The site on universal stress protein F from Paracoccaceae posed a mixed chemical problem: a strand edge with backbone groups available for hydrogen bonding, lying among hydrophobic side chains and flanked by arginines. All structures and outcomes here were computed, not measured, and may not reflect real binding.

Target sequence: MFTNILVAVDPLHEAGQERALATARKLAHDTYAEITALTVLEPVPAHLSESLAHEAKVEAADKAAKALRQQIGKGSEIRVIVRHGRAAHEIIQYAKENGVDCIIVASHRPGFSDYLIGSTASRVVRHAPCSVIVLR

Starting minibinder, 66 residues: DDLWRQIEELILNLPPGSLLFIVKSPDKNRARVVVIYEDDSVTVYYIDDGELKSRESDEDPLEALR

Modelled complex:
């Protein structure tokens, strides 16, 4: 039985987000499992000044969080978290830090070949500290 | 390394809409792999002599995830 579910969402793959969230809701239906939706954004460009880089991070995170919250619904108890960095690293690190016992990821990034598993999914499957669900 | 390669190949060969569940148990030094298809059929994979082998299962899909 899972109690703390992490859904890794790709902001560029809205259909994949809905399916991943629906899977999490099914798993939590008969329990009080917490669900967290995590989006990992690309690192801010290094050529920006330190103050501009900070402002860009805050703005991008706010925009992504608002968009994801609107898609999930304001009345939902699903938490929304946004991080910047390498997707697999941030997903695994969040899971370790917060006691996640199940990670849900999609097998592919949008627009990539069906003949290759995405690097995020591959790394999460191999290195996660907990159970992993891969959506095909 | 060879196990993970086999798991990745399994994922790539699944039909779209499939769900693959990798259960890591802290109490056991084994991983269980369960596939749930769109028609709710379940296939359980196990490791036999370094290879993934499979059997069909009558498990309820939600119970298979738990």
């Amino acid at each position: 039985m899972f109690t703390n579910i992490l859904v890794a969402v790709d902001p560029l793959h809205e259909a994949g987000q809905e399916r991943a969230l629906a899977t999490a809701r099914k798993l939590a239906h008969d329990t009080y499992a917490e669900i967290t939706a995590l989006t990992v954004l690309e690192p801010v460009p290094a050529h920006l000044s330190e103050s501009l880089a900070h402002e860009a991070k805050v703005e991008a995170a706010d925009k992504a969080a608002k968009a994801l919250r609107q898609q999930i619904g304001k009345g939902s108890e699903i938490r929304v978290i946004v991080r910047h960095g390498r997707a697999a690293h941030e997903i695994i690190q969040y899971a370790k830090e917060n006691g996640v016992d199940c990670i849900i990821v999609a097998s592919h990034r949008p627009g990539f070949s069906d003949y290759l598993i995405g690097s995020t999914a591959s790394r999460v499957v191999r290195h996660a500290p907990c159970s992993v669900i891969v959506l095909r | 390394d060879d196990l993970w390669r086999q798991i990745e190949e399994l994922i790539l060969n699944l039909p779209p809409g499939s769900l693959l569940f990798i259960v890591k148990s802290p109490d056991k030094n084994r991983a269980r792999v369960v596939v749930i298809y769109e028609d709710d059929s379940v296939t359980v994979y196990y490791i036999d002599d370094g290879e993934l082998k499979s059997r069909e299962s009558d498990e309820d899909p939600l119970e298979a995830l738990r």

At the start, the binder's first strand paired through G17, S18, L20 and I22 with target R136, V134 and V132. From its first helix, W4 lay against target V125 and R126, and I11 and L12 against target I117. Its second helix met target K26 and L27.

In round 1, L14->W was predicted to reduce affinity compared with the starting design. Tryptophan in this binder loop kept leucine's contacts with target R136 and reached target V134, but binder L12 lost target Y115 and L116, and binder E8 left target I117. The bulky ring may have displaced the helix. The starting design remained the current lead.

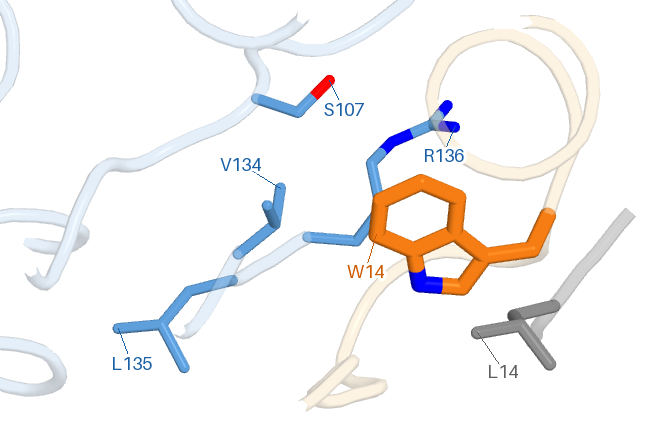
L14->W near target V134 and R136, with the old side chain gray, the new one orange and target residues blue. In every panel, a dashed line is a polar contact in that particular model; the text counts only contacts that most of the models share.

In round 2, the computed outcome of E9->R/L20->M was an improvement, and the pair entered the current lead. Helix position 9 had no steady target contact before or after. On the strand, methionine kept the backbone hydrogen bond to target V134 but lost leucine's packing there, while binder D2 gained a salt bridge to target R126. Neither swap could be credited alone.

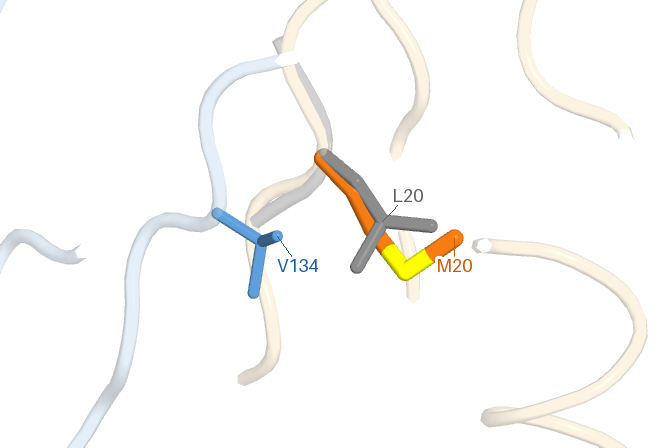
L20->M beside target V134.

Introduced in round 3, I11->L/L12->A had no clear effect on modelled binding and was set aside. In the first helix, L11 kept target I117 and V134 and added contacts with target R136, whereas the short A12 gave up packing against target L116 and I117. Gain and loss may have cancelled.

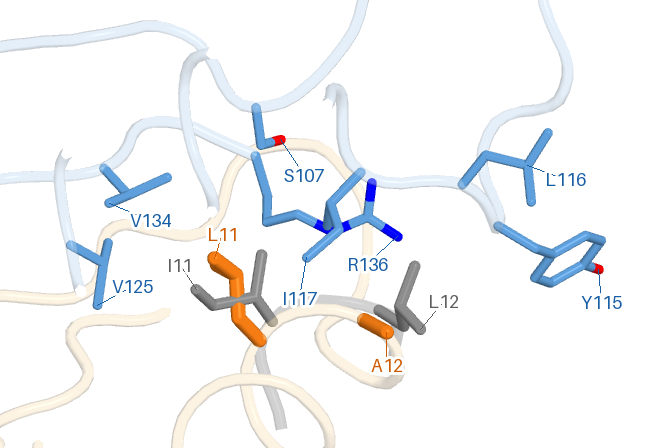
I11->L/L12->A among target Y115, L116, I117, V134 and R136.

The D2->W/R66->K variant of round 4 showed essentially unchanged predicted binding, so the current lead stood. Tryptophan forfeited the salt bridge to target R126 without finding another partner, which suggested that this bridge was dispensable. At the binder's other end, lysine merely grazed target M1, as arginine had.

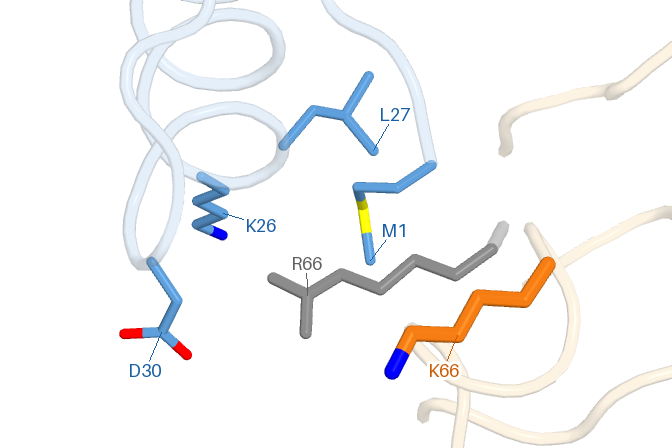
R66->K near target M1, K26, L27 and D30.

With P16->E in round 5, the modelled association seemed to deteriorate, and the swap was dropped. The loop proline had rested against target R136, which glutamate hardly reached despite its complementary charge. Proline's rigid ring may have both supplied a packing surface and shaped the entry to the binder's strand.

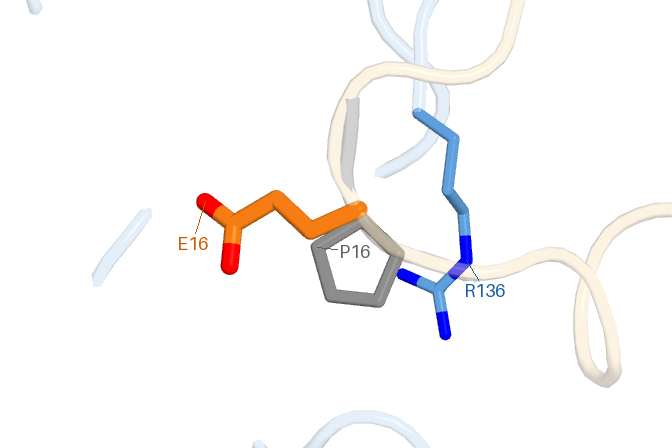
P16->E beside target R136.

In round 6, D1->S/D60->T was predicted to enhance affinity, and both swaps joined the current lead. Neither aspartate, each in a binder loop, had made steady contact. Afterwards S1 brushed target R126, T60 still had no partner, and binder E8 gained a salt bridge to target R126. Removing two negative charges may have changed how that arginine paired, but the individual contributions were unresolved.

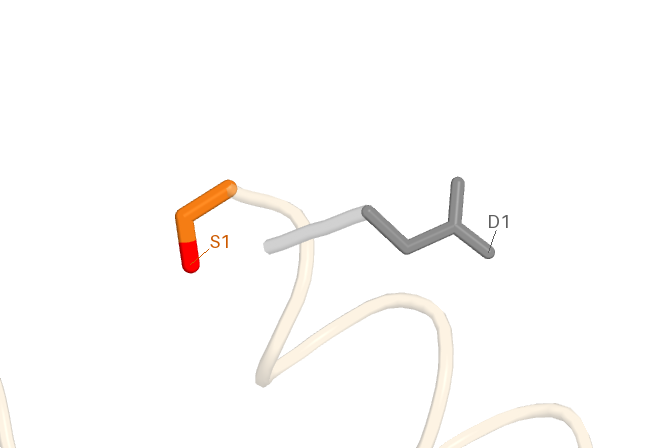
D1->S, with the old binder laid onto the new pose and no target residue close enough to draw.

In round 7, the expected outcome of L19->I/K24->I for target engagement was a loss, and these strand swaps were discarded. Binder position 19 kept target L135 but lost target I133. Binder K24 had donated hydrogen bonds to the backbone of target V125, R126 and A128. Isoleucine's side chain could not, and only its backbone bonded, to target S131. Either change could have been responsible.

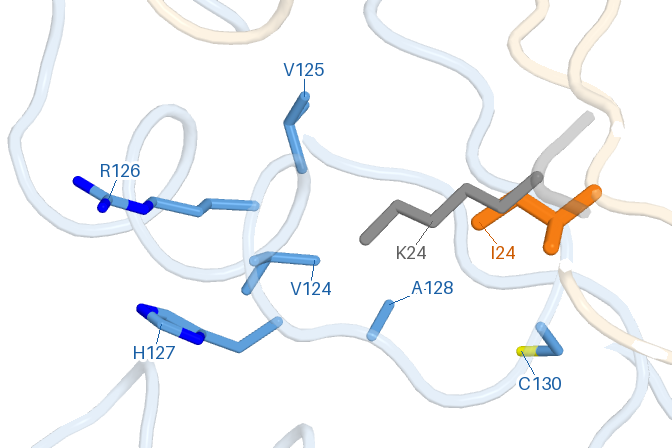
K24->I near target V125, R126 and A128.

When introduced in round 8, F21->W impaired predicted binding and was not kept. Both rings at this strand position lay against target F2 and I133, so the larger indole found no new partner. A salt bridge between binder R66 and target D30 disappeared, but the local contacts did not explain the result.

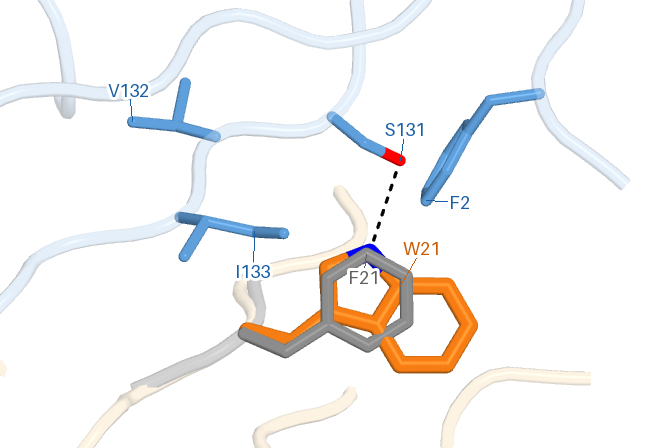
F21->W beside target F2 and I133.

The V23->S variant of round 9 showed improved computed binding and became the current lead. Valine and serine alike only skimmed target S131 from the binder's strand, so the contacts offered no explanation. A small hydroxyl side chain plausibly suited this polar neighbour better than a branched hydrocarbon.

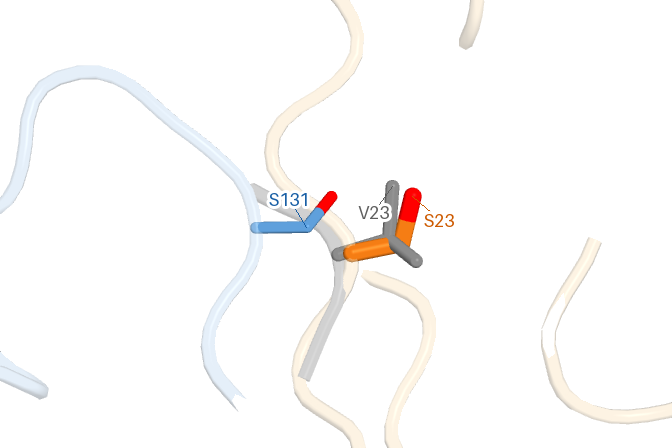
V23->S beside target S131.

With L14->Y in round 10, predicted association appeared to weaken, and leucine stayed. Tyrosine preserved the loop's contacts with target R136 and added hydrogen bonds to the backbone of target V134 and R136. As with tryptophan, accommodating an aromatic ring here may have cost more than the added contacts returned.

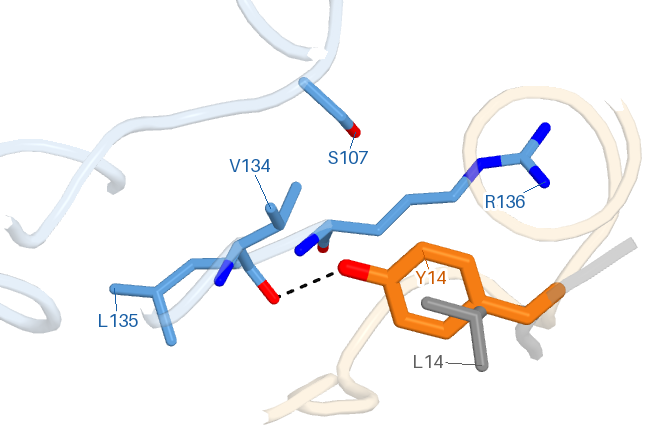
L14->Y near target V134, L135 and R136.

In round 11, G17->L/L65->K was predicted to reduce affinity relative to the current lead and was rejected. On the strand, L17 still paired with target R136 but traded glycine's backbone hydrogen bond to target R19 for packing. In the second helix, L65 had nestled against target L27 and I133, while lysine scarcely touched the former. A charge on that hydrophobic patch was a plausible cost, though it was never tested alone.

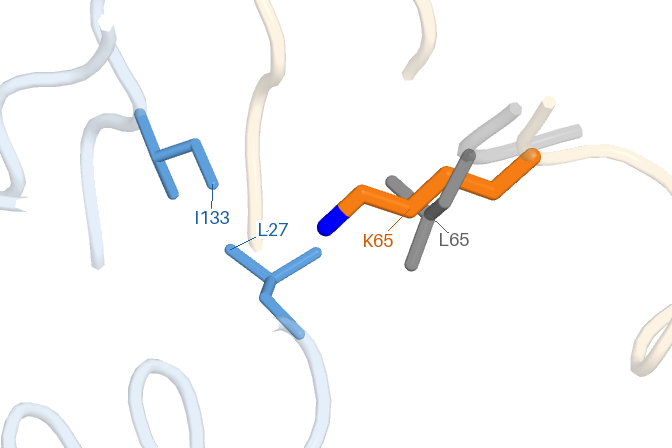
L65->K near target L27 and I133, with the old binder laid onto the new pose.

In round 12, the modelled outcome of S18->G/M20->Q was a large loss, and neither swap was kept. The backbone of binder S18 had bonded to target R19 and R136, and glycine held neither bond. Binder Q20 kept the pairing with target V134 and gained packing against target R136, but binder I11 and L14 lost their packing against those residues, respectively. Glycine's flexibility may have frayed the strand, and polar glutamine may also have fitted poorly beside the valine.

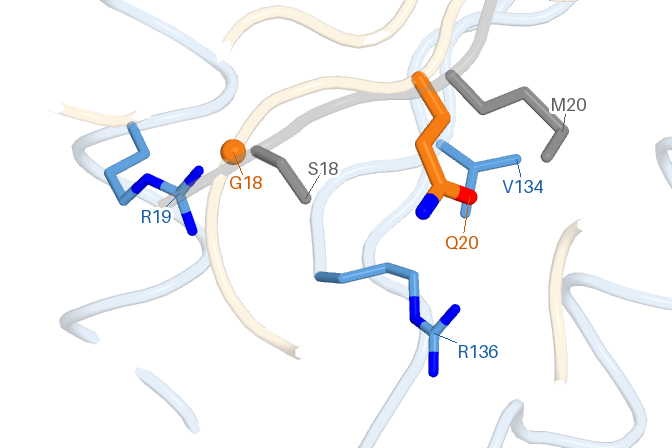
S18->G/M20->Q near target R19, V134 and R136.

Introduced in round 13, F21->K improved predicted binding and passed into the current lead. Lysine lay against target F2 and I133 as phenylalanine had, presumably using its methylene groups while its charge stayed solvated. Binder S23 gained a hydrogen bond to target S131, and binder W4 and I11 gained packing against target S122 and V125, although other contacts lapsed, including binder L19 with target I133. Given the tryptophan result, a slimmer, flexible side chain may have let the strand settle better.

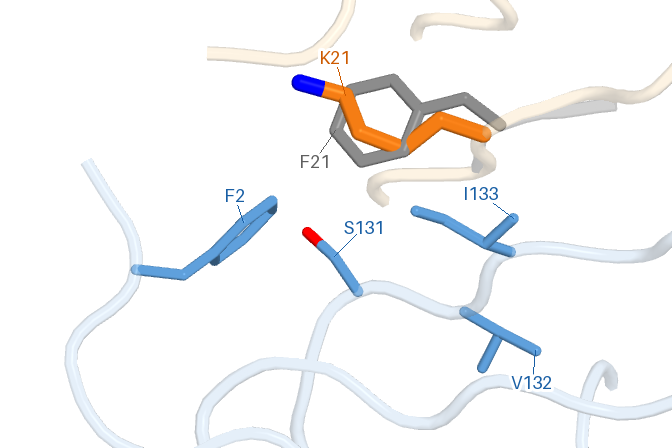
F21->K beside target F2, S131 and I133.

The S18->D/S23->L variant of round 14 showed greatly reduced computed binding and was discarded. Aspartate lost serine's backbone bonds to target R19 and R136, despite the opposite charge of those arginines, and leucine lost the hydrogen bond to target S131. Both ends of the binder's strand were affected, so the blame could not be assigned to one swap.

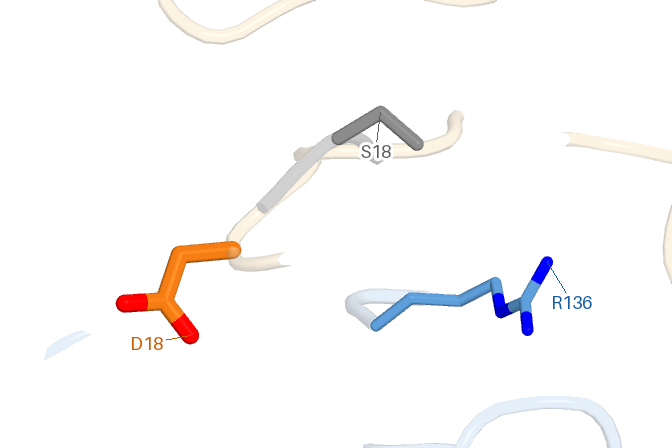
S18->D near target R136, with the old binder laid onto the new pose.

With K24->N in round 15, modelled association seemed to deteriorate, and lysine was retained. Its hydrogen bonds to the backbone of target V125 and R126 vanished, and asparagine made no lasting contact. This single swap suggested that polarity was not enough, and that lysine's reach and charge suited the carbonyls at the end of the target helix.

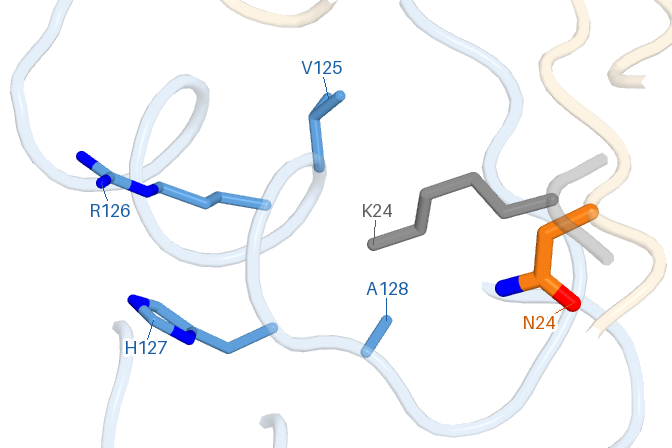
K24->N near target V125, R126, H127 and A128.

In round 16, L14->E was predicted to roughly preserve affinity, leaving the current lead in place. Glutamate kept the loop's backbone hydrogen bond to target R136 but lost the packing, as did binder P16. New contacts from binder I11 and M20 to that arginine may have compensated.

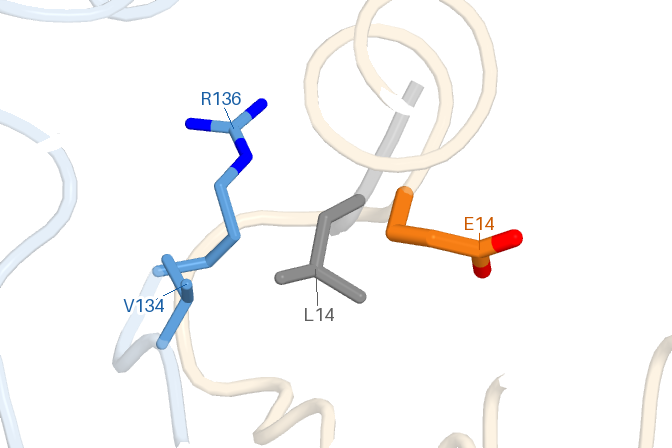
L14->E near target V134 and R136.

The best design overall came from round 13 and carried D1->S/E9->R/L20->M/F21->K/V23->S/D60->T. It was predicted to be far better than the start, with a confidently modelled interface.

Final sequence: SDLWRQIERLILNLPPGSLMKISKSPDKNRARVVVIYEDDSVTVYYIDDGELKSRESDETPLEALR

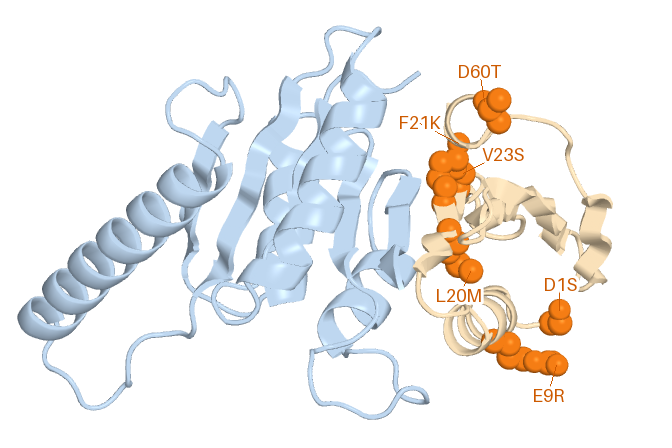
The whole final complex, with the target pale blue, the binder pale orange and side chains that differ from the start as orange spheres.

The predictions favored a binder strand paired through G17, S18, M20 and I22 with target R136, V134 and V132. Hydrophobic side chains flanked it: binder W4, I11 and L12 across target L116, I117 and V125, binder L19 on target L135, and binder L62 and L65 on target L27. Single swaps favored proline at binder position 16, lysine over aromatic rings at 21, a small serine at 23 facing target S131, and a long, positive hydrogen bond donor at 24.

The predictions disfavored bulky aromatics at binder position 14, where leucine and glutamate both served, as well as glutamate at 16 and a short amide at 24. Both large predicted losses involved replacing binder S18, which argued for keeping it, although each came with a second swap.